Scientist: The target is a tautomerase family protein from Achromobacter insolitus: MPHIVVHLSGQSDDAINRRVVQAVAGLTQSVLGKQLPVIAITLQHIPHDRWFIGGRPLSELGQNAFHLDISVTDETNTKAEKARYIKGRS

The starting nanobody, numbered sequentially like the target, is: QVQLQESGGGLVQAGGSLRLSCTTSGLTSSIYDVSWFRQAPGEEREFVGAIVLVNGNLDYADSVKGRFTISRDNAKNTFYLQMNSLKTEDTAVYYCAALRLRSGGPSGYNIYWGQGTQVTVSS

Folding the sequences together gives this model.
Amino acid sequence: MPHIVVHLSGQSDDAINRRVVQAVAGLTQSVLGKQLPVIAITLQHIPHDRWFIGGRPLSELGQNAFHLDISVTDETNTKAEKARYIKGRS
Amino acid sequence: QVQLQESGGGLVQAGGSLRLSCTTSGLTSSIYDVSWFRQAPGEEREFVGAIVLVNGNLDYADSVKGRFTISRDNAKNTFYLQMNSLKTEDTAVYYCAALRLRSGGPSGYNIYWGQGTQVTVSS
Repeated sequence: MPHIVVHLSGQSDDAINRRVVQAVAGLTQSVLGKQLPVIAITLQHIPHDRWFIGGRPLSELGQNAFHLDISVTDETNTKAEKARYIKGRS
Repeated sequence: QVQLQESGGGLVQAGGSLRLSCTTSGLTSSIYDVSWFRQAPGEEREFVGAIVLVNGNLDYADSVKGRFTISRDNAKNTFYLQMNSLKTEDTAVYYCAALRLRSGGPSGYNIYWGQGTQVTVSS
């Protein structure tokens, strides 16, 4: 069963959290072929002054950040499928 | 730059209908969905519904299912919220928002908001 930890910068907002979870689930279902009920998603909110990019905190950069950690034990998913999803690159 | 502007708000009697528009510019492929939210005075902002841009999938809050419909006009870069069977508890400022998700760098996530449009439902 896939387990996804979503790291979001800033404060928790219940309405936004719902949208982010639906977005992550939809992307996971699209790429990995898993249905929503079999995907476990947790959210971690990290204050802007505790998330650093290039040695500077997001609070100084005036930016948000987002990261996915994905743990998949299903052998039917390829490394390329997981890499595309994790990177979010187009 | 992603910009959204709502329009179409106003005064309407309970049981009536109203269509809101969200005109967008600058939407990129990293935008996952366009969503509608609403906020009444003294209340927290409440999710109303969303349309996923890549496949058109729709999601609605339970409180509006069957009464509200989201649609899209790609030629006009506009999203609509059709609100039917309006109730006094639907009174709120309505906002549209775009969720951007992009991993691997600064600004990996952002939410772009419109300024809002007032909907008032009278009995």

All structures and binding outcomes here come from computation rather than experiment.

What happens with L101Y and Y109S, both in the binder's CDR3?

Colleague: They give a large predicted loss against the starting design, our reference. In the reference, L101 rests against target F66, and Y109 lies across target L8, N64, A65 and F66. The variant has no reliable bound pose. Serine probably leaves the ring's space empty, though tyrosine could also crowd position 101.

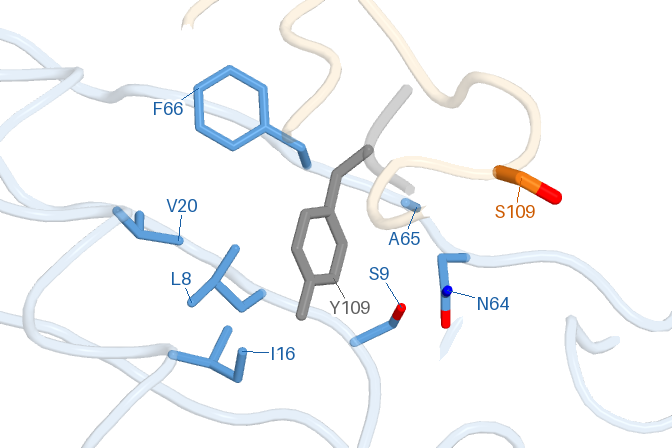
Y109S, laid onto the earlier pose near target L8, N64 and F66, with the old side chain gray, the new one orange and target residues blue. In every panel, a dashed line is a polar contact in that particular model; only those that persist from model to model count as bonds in the text.

Scientist: What about D33E and S35N in CDR1?

Colleague: Predicted affinity rises, and this design becomes the reference. Binder position 33 keeps its salt bridge to target R19, while position 35 still only grazes that arginine. Binder Y109 loses contact with target A65. Glutamate's extra carbon may improve its reach to R19, but this pair doesn't isolate either substitution.

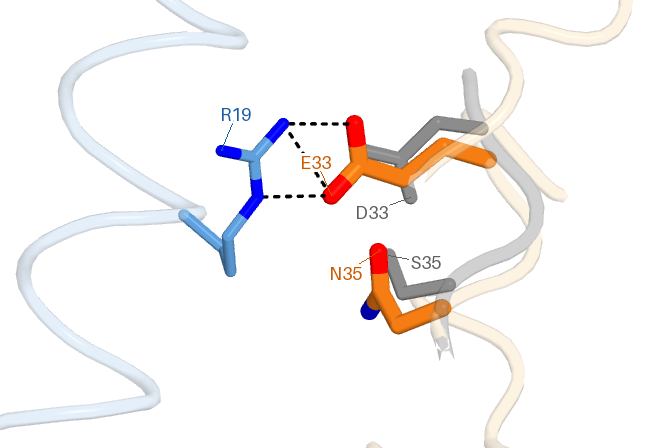
D33E and S35N beside target R19.

Scientist: How does P106D in CDR3 fare?

Colleague: It is predicted to bind worse, so it is dropped. Proline only brushes target I53, Q63 and N64, and aspartate makes no lasting contact. Nearby, binder S107 and N110 lose their hydrogen bonds to target N64. Proline restricts the backbone, so it may help shape the loop for those bonds.

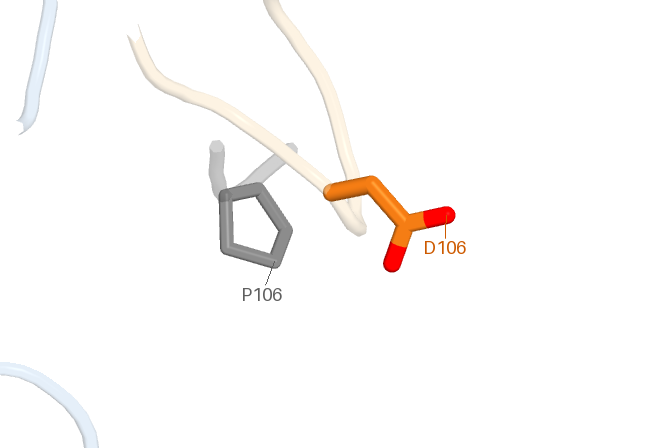
P106D, with the old binder laid onto the new pose and no target residue close enough to draw.

Scientist: And L101V with I111S, also in CDR3?

Colleague: That pair is predicted to diminish binding sharply, and the reference stands. Binder L101 meets target F66 and binder I111 meets target I16, but the variant cannot be placed with confidence. Valine is shorter and serine is small and polar, so both hydrophobic contacts may suffer.

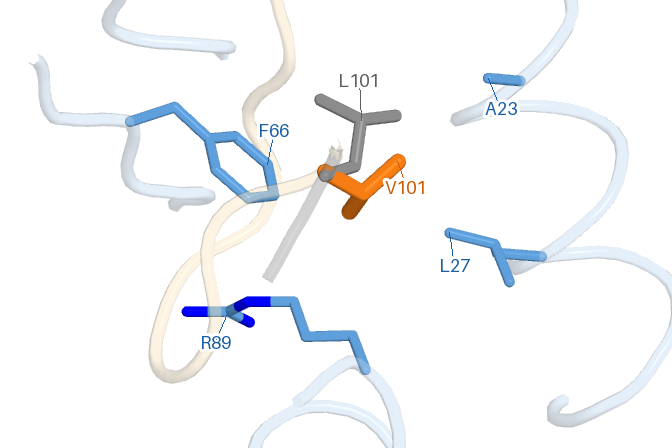
L101V, laid onto the earlier pose near target A23, L27 and F66.

Scientist: Suppose we combine Y32S and E33I in CDR1 with R102G and P106F in CDR3?

Colleague: Predicted affinity falls steeply, and none is kept. In the reference, Y32 covers target helix residues A23 and L27, E33 pairs with target R19, R102 touches target S90, and P106 skims the surface. No dependable pose emerges for the variant. Losing the ring and the acid is a plausible cause, though the loop changes could matter too.

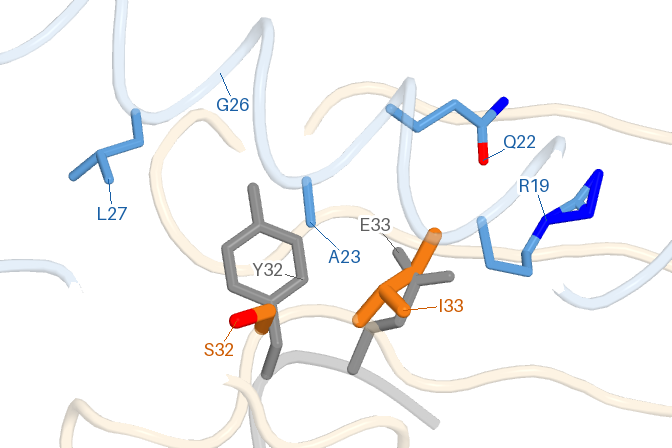
Y32S and E33I near target R19, A23 and L27.

Scientist: What does S107L do alone in CDR3?

Colleague: It underperforms in silico and is set aside. Serine's backbone hydrogen-bonds to the backbone of target N64, whereas leucine bonds to the backbone of target F66 and leans on that residue. Some other contacts form, including binder F37 with target R19. However, binder Y32, L99 and L101 lose their contacts with target L27, V20 and F66, respectively. The new leucine seems to shift the loop at the expense of existing hydrophobic contacts.

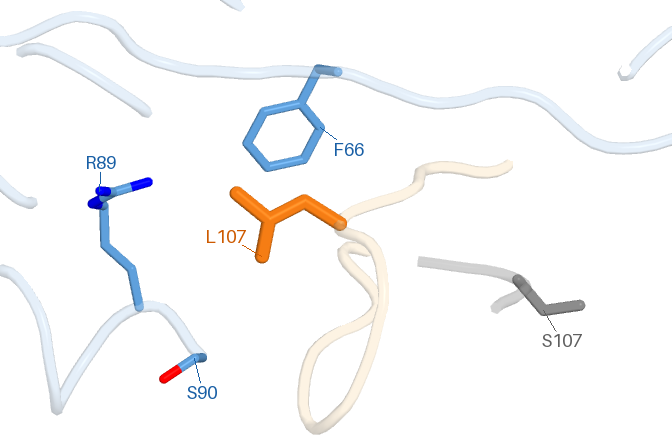
S107L near target F66, R89 and S90, with the old binder laid onto the new pose.

Scientist: How about Y109W, in the same loop?

Colleague: This is a predicted gain, and it becomes the reference. Like tyrosine, tryptophan nestles against target L8, I16, N64 and F66. It adds hydrogen bonds to the backbone of target S9 and A65, and its own backbone bonds to target N64. Binder R102 gives up its contact with target S90. The larger ring probably fills this hollow between helix and strands more fully, and its NH offers a hydrogen-bond donor.

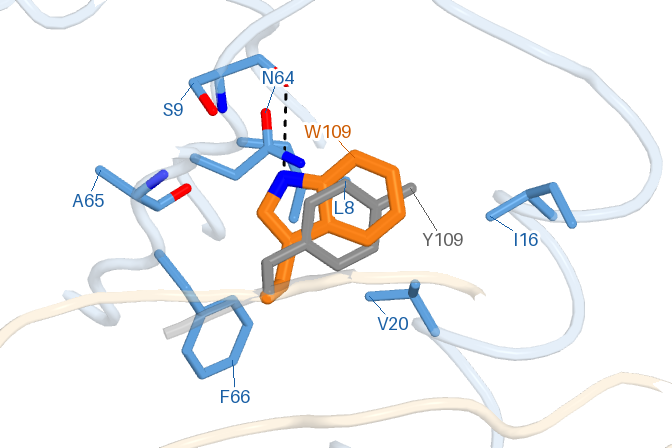
Y109W among target L8, S9, I16, N64, A65 and F66.

Scientist: What if E33D restores the original aspartate in CDR1?

Colleague: Predicted affinity falls, so glutamate stays. The salt bridge to target R19 survives, and binder N35 now presses against that arginine. But binder Y32 loses target L27, and binder R45, in the framework, loses its salt bridge to target D13. With charge unchanged, length appears to matter: the shorter acid may reach R19 only by shifting the binder.

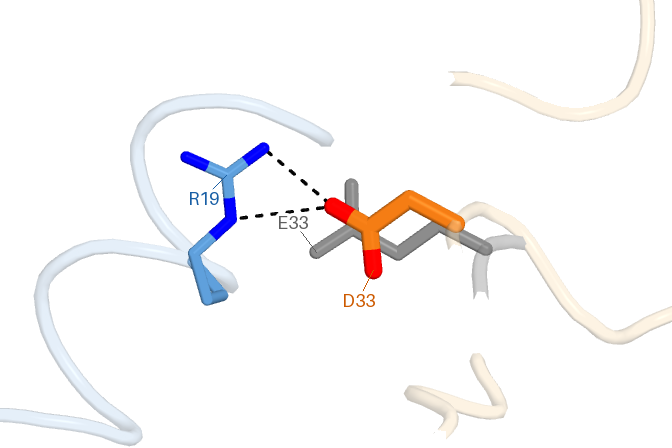
E33D beside target R19.

Scientist: And N57R in CDR2?

Colleague: Predicted binding is essentially unchanged, and the reference keeps asparagine. Neither side chain holds a contact with the target, which probably explains why the added length and charge matter so little.

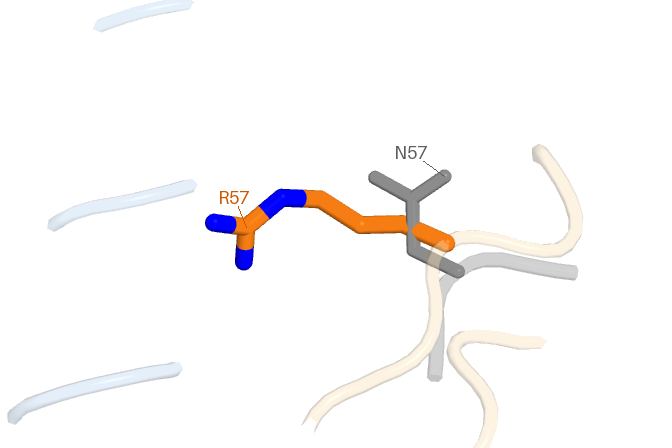
N57R, with no target residue close enough to draw.

Scientist: What comes of Y32F and E33S in CDR1, plus L101I and S107N in CDR3?

Colleague: The design is predicted to bind far worse and is discarded. Binder F32 keeps target A23 but not L27, and S33 gives up the salt bridge to target R19. Binder I101 still meets target F66. Binder N107 gains contact with target Q63 and hydrogen bonds to N64, and binder S103 reaches target R89, evidently without compensating. I suspect the missing acid, although no substitution is isolated here.

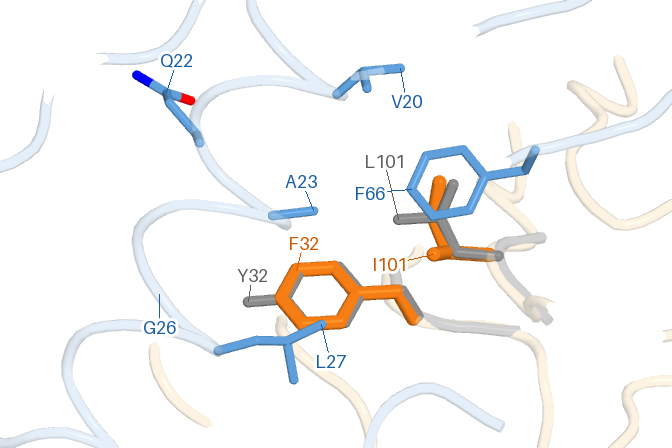
Y32F and L101I near target A23, L27 and F66.

Scientist: How does E33W do by itself?

Colleague: It brings a large predicted loss, so E33 remains. The reference's salt bridge to target R19 is no longer possible, and no convincing pose is found. Tryptophan can stack against arginine, but here a bulky neutral ring apparently cannot replace a flexible acid.

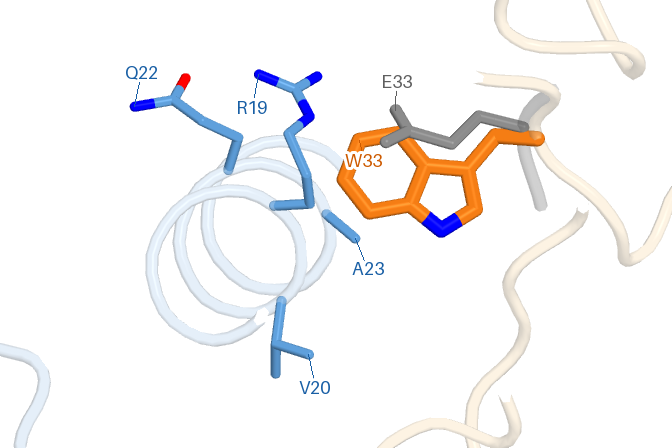
E33W, laid onto the earlier pose near target R19, V20, Q22 and A23.

Scientist: What about S103L, S107N, G108R and I111D, all in CDR3?

Colleague: Together they are predicted to diminish binding, and the reference holds. Binder L103 finds target L27, V31 and Y85, where serine had no stable partner. Binder R108 lies against target F66, while N107 makes no lasting contact. D111 barely reaches target I16, which isoleucine sat against. Binder L101 gains target V24 and L27, but L99 loses target V20, and W109 loses its hydrogen bond to target A65. A charge beside hydrophobic I16 could be costly, as could replacing a flexible glycine next to W109.

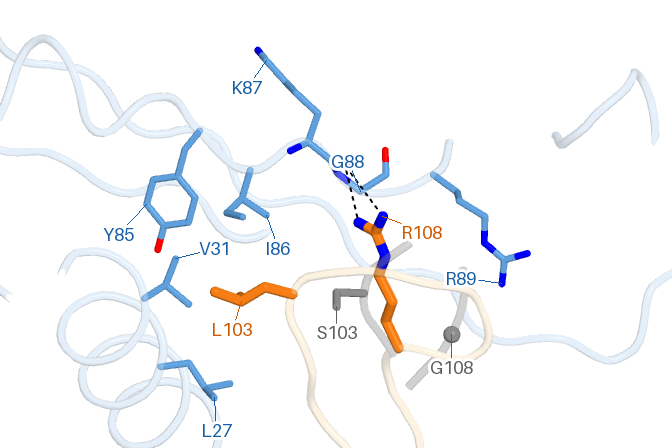
G108R and S103L near target L27, V31, Y85 and R89.

Scientist: And Y32H in CDR1, D59S in CDR2, and L99F and L101I in CDR3?

Colleague: That design underperforms badly in silico, so nothing carries forward. Binder H32 loses target L27 and only grazes A23, and S59 cannot make aspartate's salt bridge to target R19. F99 merely brushes target V20, whereas leucine fits against both R19 and V20. Binder I101 keeps target F66, and CDR3 gains contacts with target I53, F66 and S90. Yet binder W109 and framework W113 both lose target I16, and W109 loses its bond to target S9. The binder seems to loosen along the helix, though no single substitution can be blamed.

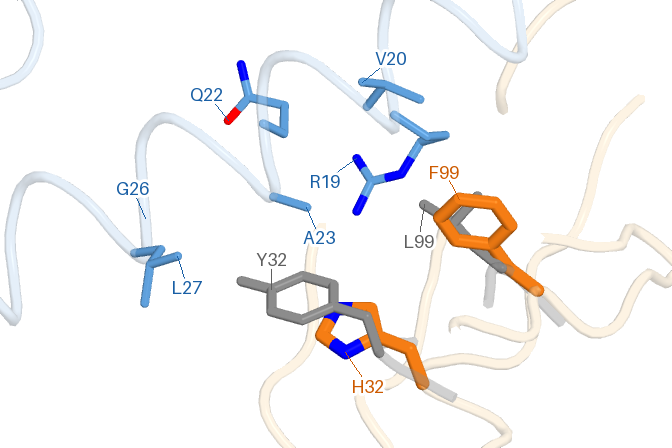
Y32H and L99F near target R19, V20, A23 and L27.

Scientist: What does N35R do in CDR1?

Colleague: Predicted affinity drops sharply, and the substitution is rejected. Asparagine sits at the edge of contact with target R19, and with arginine there the pose becomes uncertain. A long, positive side chain would probably crowd and repel R19, just where the binder's acids engage it.

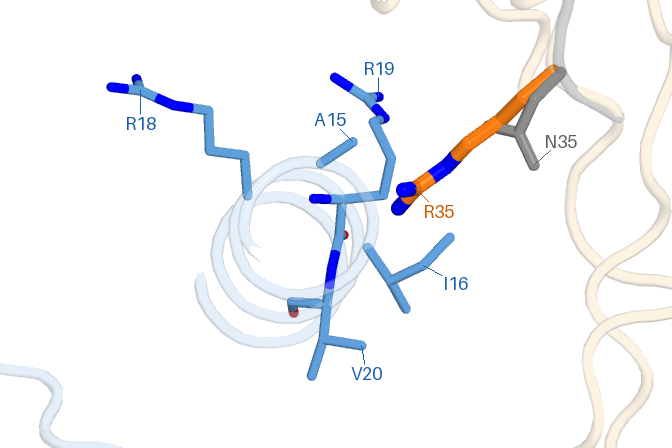
N35R, laid onto the earlier pose near target A15, I16, R18 and R19.

Scientist: How about N35G in CDR1 with W109S in CDR3?

Colleague: The pair is predicted to bind worse, leaving the reference in place. Glycine loses the faint contact with target R19. Binder S109 still touches and hydrogen-bonds to target N64, but abandons target L8, S9, I16, A65 and F66. Binder R102 and S103 pick up target R89 and N110 reaches target F66, while Y32 loses target L27. The missing ring is the likelier cause, since it contributes far more contact than N35.

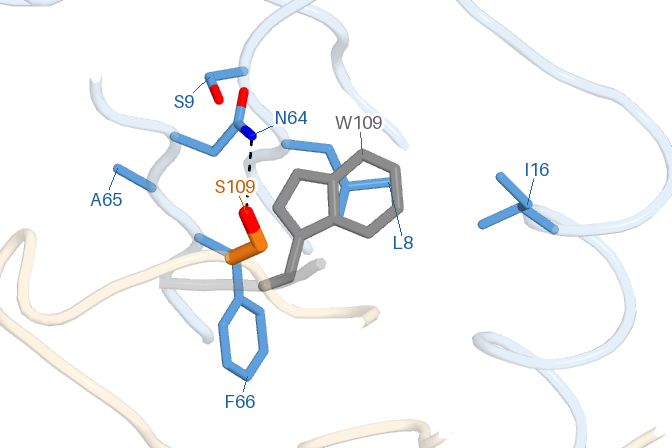
W109S among target L8, S9, I16, N64, A65 and F66.

Scientist: What happens with N35S in CDR1, N57R in CDR2, and S103N and I111V in CDR3?

Colleague: This design outperforms the reference in silico and replaces it. Binder S35 no longer grazes target R19, and R57 still has no partner. Binder N103 now lightly touches target strand residues F66, H67 and L68, and V111 preserves the hydrophobic contact with target I16. N57R made little difference alone, which points toward the others, but these small contact changes don't clearly explain the result.

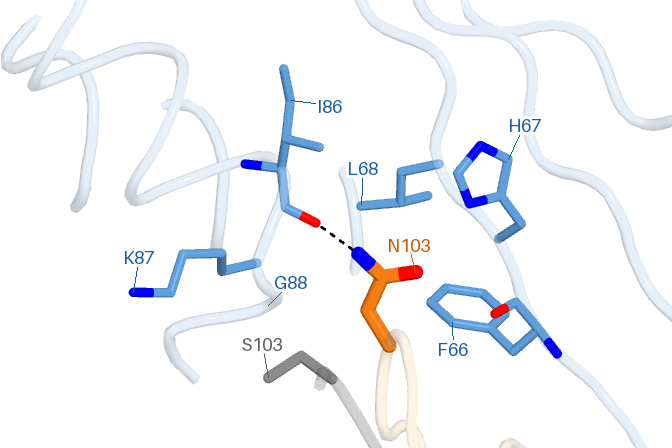
S103N near target F66, H67 and L68.

Scientist: Which design is best overall?

Colleague: That last one, which carries D33E, N57R, S103N, Y109W and I111V, with position 35 back to serine. It is predicted to bind far better than the start, with moderate confidence in the modelled interface.

Its sequence is: QVQLQESGGGLVQAGGSLRLSCTTSGLTSSIYEVSWFRQAPGEEREFVGAIVLVNGRLDYADSVKGRFTISRDNAKNTFYLQMNSLKTEDTAVYYCAALRLRNGGPSGWNVYWGQGTQVTVSS

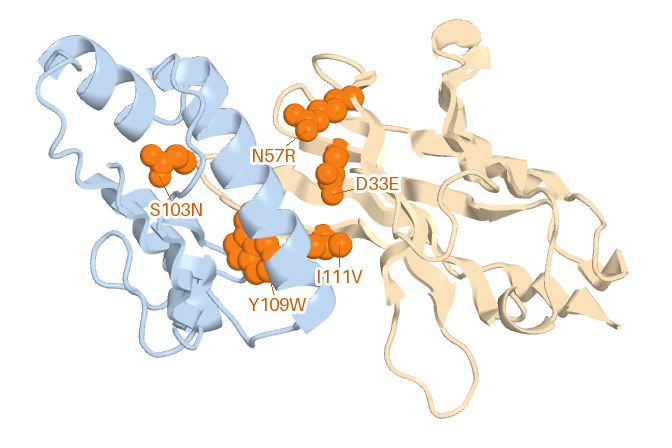
The whole final complex, with the target pale blue, the binder pale orange and side chains that differ from the start as orange spheres.

Scientist: So what does this target want from a binder?

Colleague: The predictions favor acids around target R19: glutamate at binder position 33, where it does better than aspartate, alongside D59. They also favor a large aromatic at binder 109, with tryptophan ahead of tyrosine, to fill the hollow at target L8, I16 and F66 and hydrogen-bond to the neighboring backbone.

Around these, the best model sets binder Y32 against target A23 and L27, L99 against R19 and V20, L101 against F66, and V111 and W113 against I16. Changes at 32, 99, 101 and 111 come only in combinations, so their individual importance is less certain. In the framework, binder F37 and F47 meet the target helix, and R45 pairs with target D13. Binder P106, S107 and G108 appear to suit the approach to target N64, while position 57 tolerates change.

The predictions argue against arginine at binder 35, tryptophan at 33, aspartate at 106 and leucine at 107. With less certainty, they also disfavor other neutral residues at 33 and serine at 109 or 111, or aspartate at 111. New peripheral contacts don't appear to repay losses around target R19, I16 and the hollow that holds binder W109.